Side-chain choices in a nanobody against a bacterial plasmid stabilization protein

A helical protein surface that mixes hydrocarbon side chains with charged ones poses a chemical problem. Covering the nonpolar groups releases water favorably, but covering a charge is costly unless it receives a polar partner. The site considered here, on a bacterial plasmid stabilization protein, was such a surface, and the binder was a nanobody with three variable loops, CDR1, CDR2 and CDR3. All structures and outcomes were computed from models of the interface, and none was measured.

Target sequence: MRAKPVIPTRLARQDVEDEVTHYLVDEGSEQAALGFIAEIEQAYERLSKHPNIGSPRYAYELGIPDLRSWPLDRYPHLIFYIERDAHVEVWRVLNGKRDIPAWLESNDDETH

Starting nanobody: QLQLVESGGGLVQAGGSMRLSCAASGTLLYPVYGWHRQAPGKQRELVARIFFRLTKYDDSVKGRFTISRDNTKNTVYLQMNSLKVEDTAVYYCAASDNLLRVLRGGEFDYWGQGTQVTVSS

A model of the two together, with the target as the first chain:
Amino acid sequence: MRAKPVIPTRLARQDVEDEVTHYLVDEGSEQAALGFIAEIEQAYERLSKHPNIGSPRYAYELGIPDLRSWPLDRYPHLIFYIERDAHVEVWRVLNGKRDIPAWLESNDDETH
Amino acid sequence: QLQLVESGGGLVQAGGSMRLSCAASGTLLYPVYGWHRQAPGKQRELVARIFFRLTKYDDSVKGRFTISRDNTKNTVYLQMNSLKVEDTAVYYCAASDNLLRVLRGGEFDYWGQGTQVTVSS
């Protein structure tokens, strides 16, 4: 299977920028910020090669067929994505403890 | 995948200022950008780098040069103030999507063609 390029949506790009800013500004930790983006890059590379490894756990709860999620290792975040014909589309990168309850409560399909 | 085009170079008197621009076309996920320079007979050296709001400068330019980016235009700038003759070099814009390698002193992936900056006394 050929690797598919990972293409984040505007919201997914903003999710990552917001988290990097949080680590740099609110926690004052360059190390945490760099570690976070390193795990994101490693996860995207893995999903590019193996897009079917993510969990479909949230697809039903959000009413979004084909949605999968992949957890970071040392961070509480999940990468939400859909495999398309030619690419892997990352919809959101959310903190599992903080962001997912709000996303589920909104039941809003604005991740595009 | 990514094309980088520098502009803004030229001739300037010592003590003067100059702003370099680097327009990026194409896509990188979470890019780190750098400005490098190479004087005749010397190795290319990193002058400044930027990742989101995280910046780093070579000691020889601290306080005189400022790297910045405009996310809406996908453009990176180098504002060079208090220029010295020893700042004379070809300046290159560079980018990478491998932040850890760059932070560890590794190579950038994408390079512009370079723009000449000449500082006369």

Residues are numbered sequentially along each chain, without an antibody numbering scheme. Every substitution was made in the nanobody, and each trial was built on and compared with the running best, initially the starting design.

Trial 1 put glutamine in place of Phe52 and tyrosine in place of Arg53, both in CDR2. The starting design had no reliable placement on the target, so the old residues had no assignable partners. The pair was predicted to be neutral and was not kept. Gln52 hydrogen-bonded to target Asp18 and Thr21, and Tyr53 lay against that threonine, but these contacts brought no evident advantage.

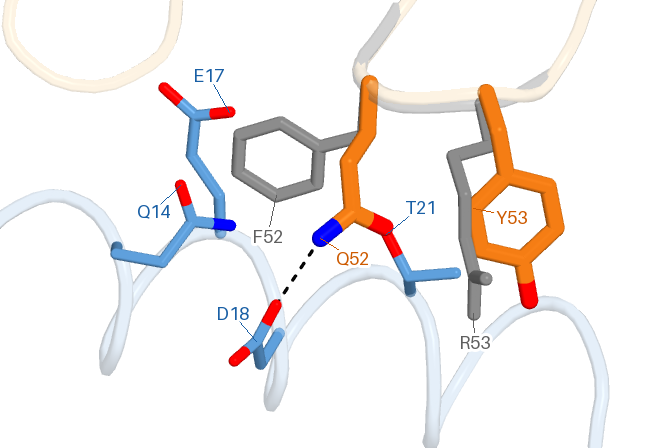
Gln52 and Tyr53 near target Asp18 and Thr21, with the old binder superimposed, old side chains gray, new ones orange and target residues blue. These views use one predicted model apiece and draw its polar contacts as dashes; the discussion ignores those that don't recur across predictions.

Trial 2 placed valine at Leu100 in CDR3, another residue whose partners were unknown. Predicted affinity was essentially unchanged, and the starting design remained the running best. Shortening this side chain left the nanobody's position uncertain.

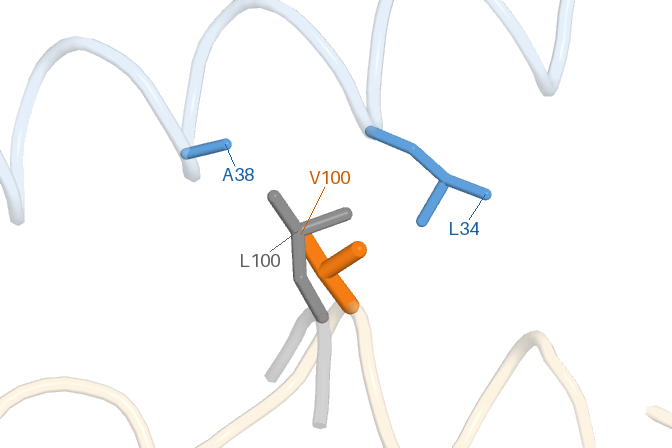
Valine in place of Leu100, with target Leu34 and Ala38.

Trial 3 introduced arginine in place of Leu99 and isoleucine in place of Leu103, in the same poorly located loop. The modelled interface improved greatly, and this variant became the running best. Arg99 rested on target Leu34 and Ile37 and formed a salt bridge with Glu41, while Ile103 also met Leu34. Arginine plausibly suited this spot because its hydrocarbon stem could cover nonpolar residues while its tip reached an acid, although neither substitution was tested alone.

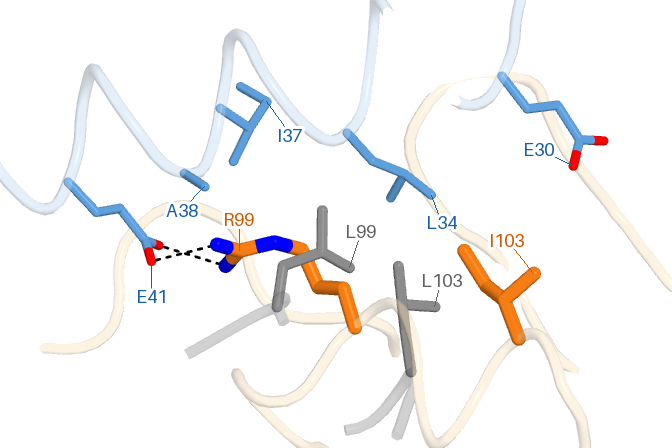
Arg99 and Ile103 in place of leucines, with target Leu34, Ile37 and Glu41.

Trial 4 combined valine in place of Leu54 in CDR2 with leucine in place of Arg99. Leu54 had touched target Leu24 and Glu30, and Arg99 had supplied the bridge to Glu41. The variant was a much poorer predicted binder and was dropped. It could not be placed reliably, perhaps because it gave up both a charge pair and some packing without compensation.

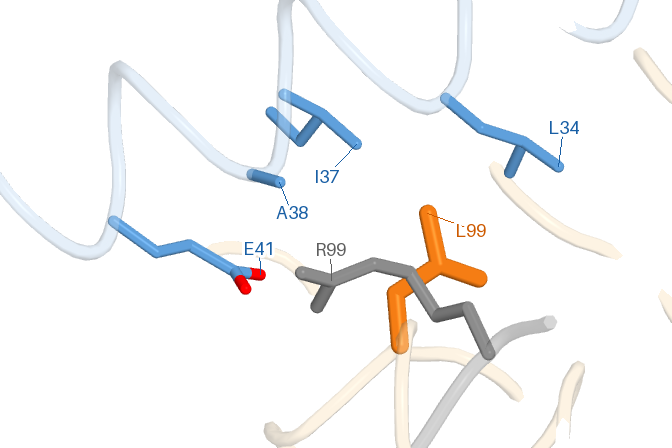
Leucine in place of Arg99, with target Leu34, Ile37 and Glu41.

In trial 5, tyrosine replaced Phe52, which had lain against target Glu17, Val20 and Ile37, and isoleucine replaced Leu100, which had only grazed target Leu34. Predicted affinity decreased sharply. No dependable arrangement emerged, and one possible reason was that the added hydroxyl fitted badly where the phenyl ring had been.

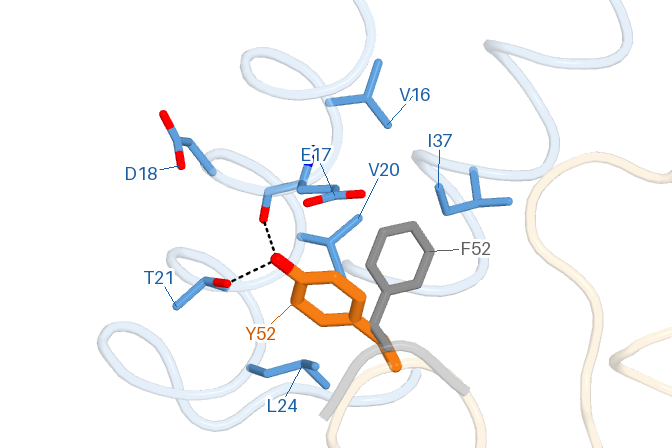
Tyrosine in place of Phe52, with target Glu17, Val20 and Ile37.

Trial 6 again put tyrosine in place of Phe52, now with leucine in place of Tyr30, a CDR1 residue that had covered target Val16 and Ile37. The combination was predicted to be strongly deleterious, and the binding geometry was again unresolved. Suspicion fell on the shared Tyr52, but losing the ring at position 30 could also have mattered.

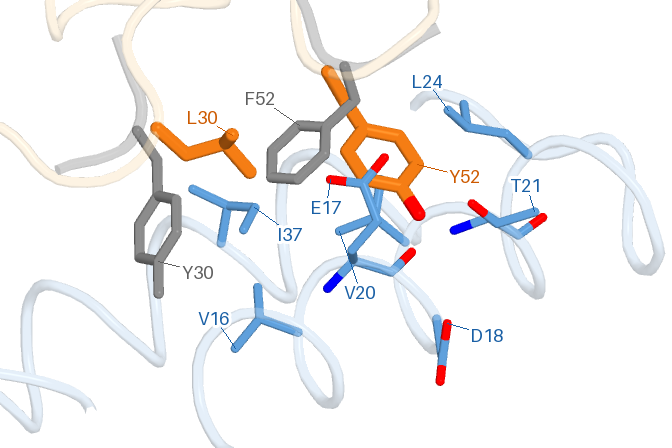
Tyr52 and Leu30 overlaid on the earlier pose, with target Val16, Glu17, Val20 and Ile37.

Trial 7 shrank two CDR2 side chains, with serine in place of Phe52 and valine in place of Leu54. Together the old residues had covered target Glu17, Val20, Leu24, Glu30 and Ile37. The modelled interface deteriorated markedly, leaving the trial 3 design as the running best. Ser52 touched target Val20 and hydrogen-bonded to Thr21 and the backbone of Glu17, while Val54 retained only Leu24. Neither position 52 nor the neighboring Phe51 still reached target Ile37, suggesting that the hydrogen bonds did not repay the lost packing.

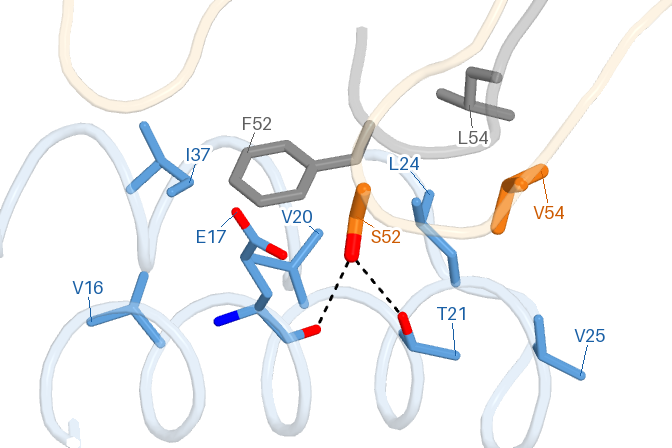
Ser52 and Val54 in place of Phe52 and Leu54, with target Glu17, Val20, Thr21 and Leu24.

Trial 8 put serine in place of Phe52, leucine in place of Arg99, lysine in place of Leu100 and tyrosine in place of Ile103. The phenylalanine had sat on the patch around target Val20, all three CDR3 residues had met Leu34 to some degree, and the arginine had paired with Glu41. Predicted affinity increased, and all four substitutions entered the running best.

The nanobody shifted on the target. Ser52 contacted target Glu17, Leu99 covered Leu34 and Ile37, Lys100 lay along Leu34, and Tyr103 reached Leu24 and Glu30. Nanobody Tyr30 gained packing against target Arg13 and Tyr44 and a hydrogen bond to the latter, while Phe51 left target Leu34 and Ile37, and Leu54 left Glu30. Ser52 and Leu99 had each appeared in much poorer variants, so their acceptance here probably depended on the accompanying substitutions and the adjusted pose.

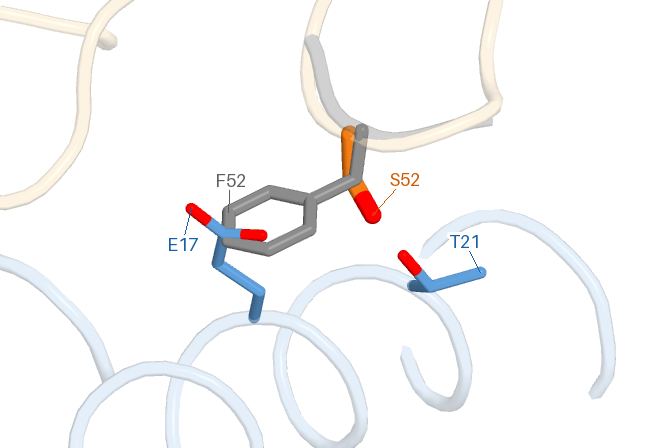
Serine in place of Phe52 near target Glu17 and Thr21, with the old binder superimposed.

Trial 9 introduced lysine in place of Leu29, isoleucine in place of Tyr30, arginine in place of Pro31 and phenylalanine in place of Leu54. In CDR1, Leu29 had met target Pro8 and Tyr44, Tyr30 had nestled among Arg13, Val16, Glu17, Ile37 and Tyr44, and Pro31 had brushed Glu17. Leu54 had covered target Thr21, Leu24 and Val25. The result was a poorer predicted binder. In a different orientation, Arg31 formed a salt bridge with target Glu30 and Phe54 covered Val16, Glu17, Val20 and Ile37. Lys29 and Ile30 found no lasting partners, a loss that apparently outweighed those gains.

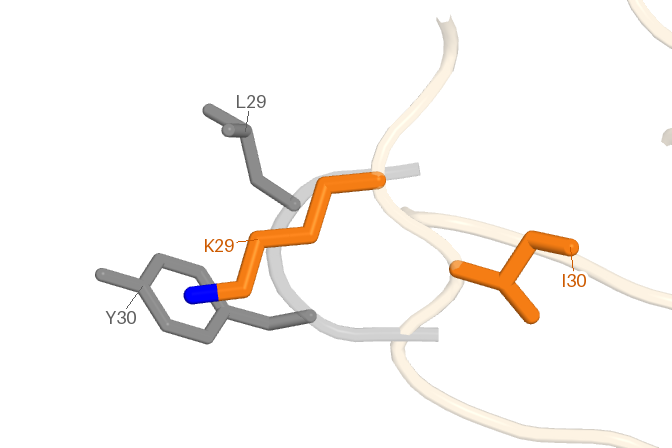
Ile30 and Lys29 with the old binder superimposed and no target residue near enough to draw.

Trial 10 tested asparagine in place of Asp97, a CDR3 residue with only marginal contact to target Glu41. This single substitution was predicted to be strongly deleterious. Asn97 remained just as peripheral, but nanobody Arg104 lost its salt bridge to target Glu30 and its packing on Leu34. The aspartate's charge may therefore have helped hold the loop in a shape that presented Arg104.

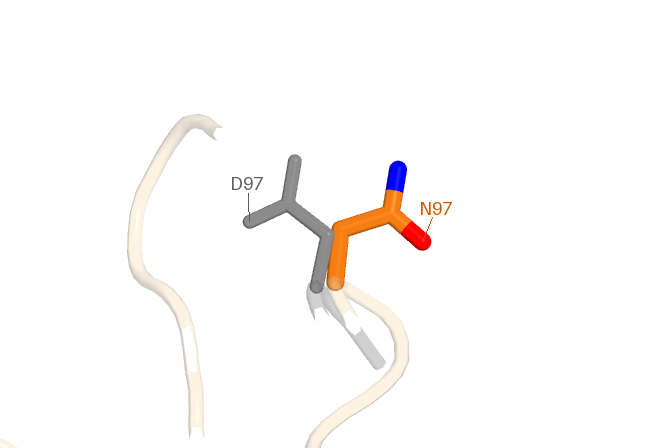
Asparagine in place of Asp97, with no target residue within drawing range.

Trial 11 put tryptophan in place of Tyr30, methionine in place of Ser52, lysine in place of Arg53 and tyrosine in place of Arg104. On the target, the old residues had respectively hydrogen-bonded to Tyr44, touched Glu17, grazed Thr21 and paired with Glu30. The modelled interface deteriorated severely. In a shifted pose, Trp30 met target Val16, Ile40, Glu41 and Tyr44 without the hydrogen bond, Met52 covered Glu17 and Val20, and Lys53 remained marginal. Tyr104 had no stable partner, and nanobody Leu54 and Lys100 also lost packing. The missing polar interactions were plausible causes, though the effects could not be separated.

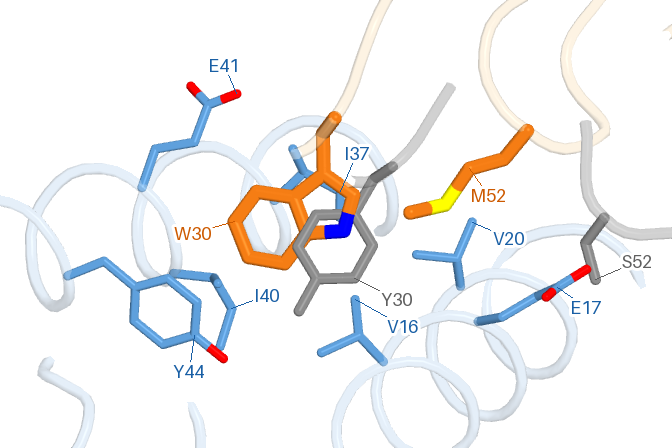
Trp30 and Met52 in place of Tyr30 and Ser52, with target Val16, Glu17, Val20 and Tyr44.

In trial 12, tyrosine replaced Leu29, which had rested on target Pro8 and Tyr44, and isoleucine replaced Phe51, which had rested on Glu17 and Val20. Predicted affinity fell steeply. The nanobody adopted another orientation, with Tyr29 merely skimming target Leu34 and Ile51 skimming Ile37. Side-chain shape at one or both positions probably mattered for seating the loops.

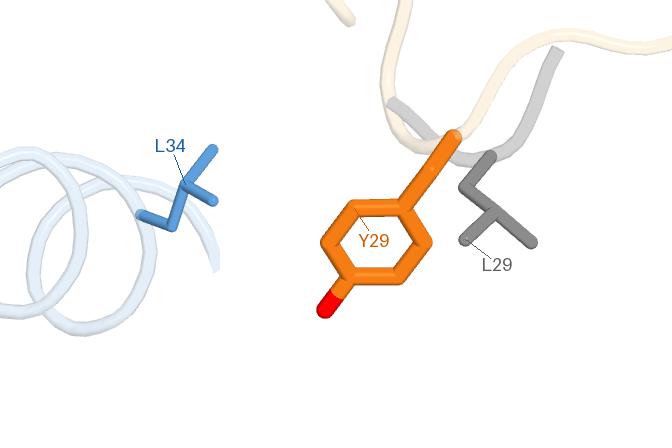
Tyrosine in place of Leu29 near target Leu34, with the old binder superimposed.

Trial 13 introduced tyrosines in place of Pro31 and Phe51, methionine in place of Leu54 and phenylalanine in place of Lys100. The first two had bordered target Glu17, the leucine had covered the patch around Leu24, and the lysine had lain on Leu34. This was a far poorer predicted binder. With no trustworthy pose, there were no contacts to explain why.

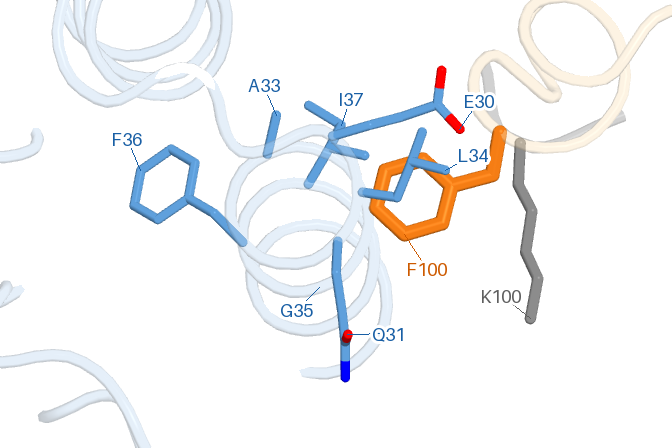
Phenylalanine in place of Lys100, overlaid on the earlier pose near target Glu30, Gln31 and Leu34.

Trial 14 paired tryptophan in place of Tyr30, which had spanned the target from Arg13 to Tyr44, with leucine in place of Tyr103, which had touched target Leu24 and Glu30. Predicted affinity decreased greatly. Trp30 gained target Ile40 and Glu41 but lost Arg13, Glu17 and the hydrogen bond to Tyr44, and Leu103 kept only Glu30. Nanobody Leu29 and Arg104 also lost packing, although its Arg69 gained a salt bridge to target Glu17. The larger ring may have fitted less well, or the leucine may have lacked reach.

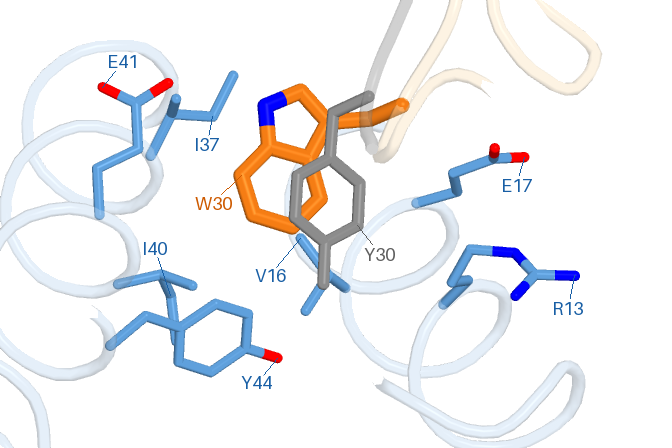
Tryptophan in place of Tyr30, with target Val16, Ile37, Ile40, Glu41 and Tyr44.

Trial 15 put arginine in place of Ser52, which had contacted target Glu17. The substitution was predicted to be highly deleterious, and the trial 8 design remained the running best. Arg52 did form a salt bridge, but with target Glu41 and in a different pose. The long side chain probably could not be accommodated in the previous arrangement, despite the nearby acid.

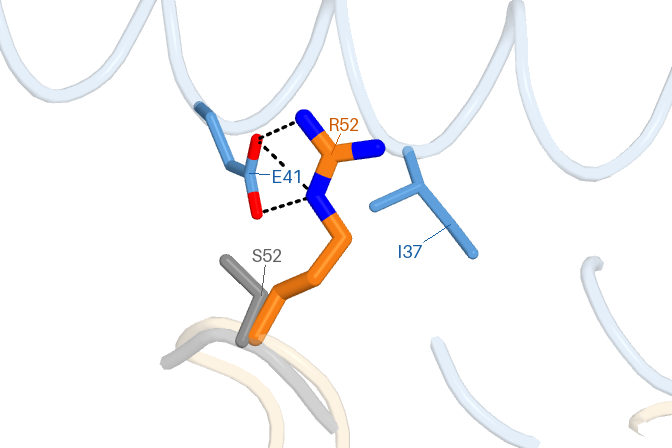
Arginine in place of Ser52 near target Ile37 and Glu41, with the old binder superimposed.

Trial 16 tested valine in place of Leu54, which had covered target Thr21, Leu24 and Val25. The modelled interface improved, and the substitution was retained. Val54 kept Thr21 and Leu24 but released Val25, while nanobody Leu29 gained contact with target Arg13. The shorter side chain may have let the nanobody settle more favorably. Its presence in the much poorer variants of trials 4 and 7 suggested that the companion substitutions, or the earlier pose, accounted for those results.

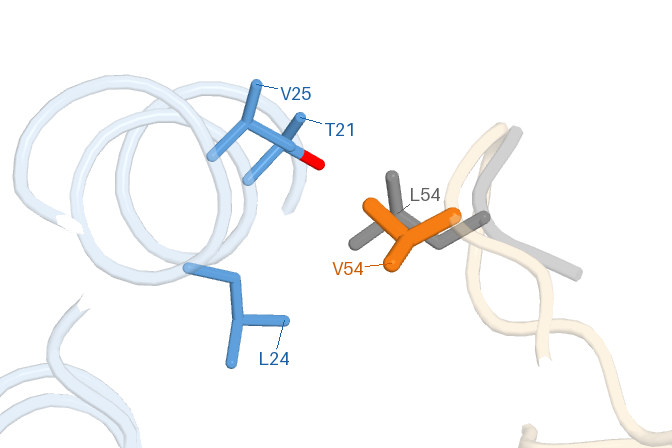
Valine in place of Leu54, with target Thr21, Leu24 and Val25.

The trial 16 variant was the best overall, a far better predicted binder than the start, with a confidently modelled interface. It differed from the start by Ser52, Val54, Lys100 and Tyr103, position 99 having returned to leucine.

Final nanobody: QLQLVESGGGLVQAGGSMRLSCAASGTLLYPVYGWHRQAPGKQRELVARIFSRVTKYDDSVKGRFTISRDNTKNTVYLQMNSLKVEDTAVYYCAASDNLKRVYRGGEFDYWGQGTQVTVSS

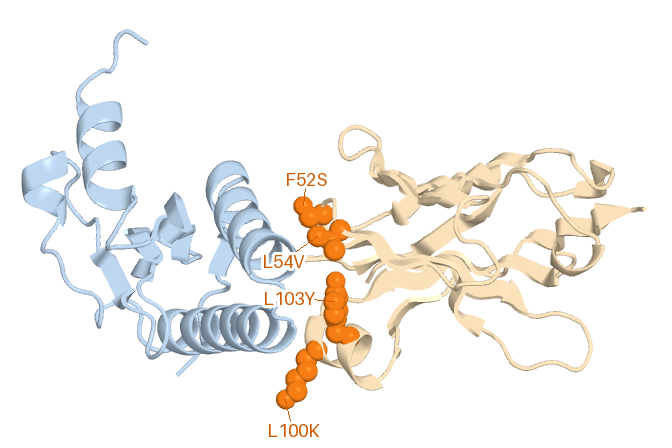
The final complex, with the target pale blue, the nanobody pale orange and side chains that differ from the start as orange spheres.

Against this target, the predictions favored nonpolar packing by all three loops, supported by well-placed polar groups. In CDR1, they favored leucine at 29 against target Pro8, Arg13 and Tyr44, and tyrosine at 30 to cover Val16 and Ile37 while hydrogen-bonding to Tyr44. In CDR2, the preferred pose used phenylalanine at 51 on target Glu17 and Val20, a small serine at 52 and a compact valine at 54 on Thr21 and Leu24. In CDR3, Leu99, Lys100 and Tyr103 gathered around target Leu34, and Arg104 paired with target Glu30, apparently supported by the nanobody's Asp97.

Single substitutions argued most directly against asparagine at 97 and arginine at 52. Combined substitutions argued less conclusively against tryptophan at 30, tyrosine at 52 and replacement of Leu29, Phe51, Tyr103 or Arg104. New salt bridges did not improve predicted binding when they came with the loss of established CDR1 contacts or a different pose.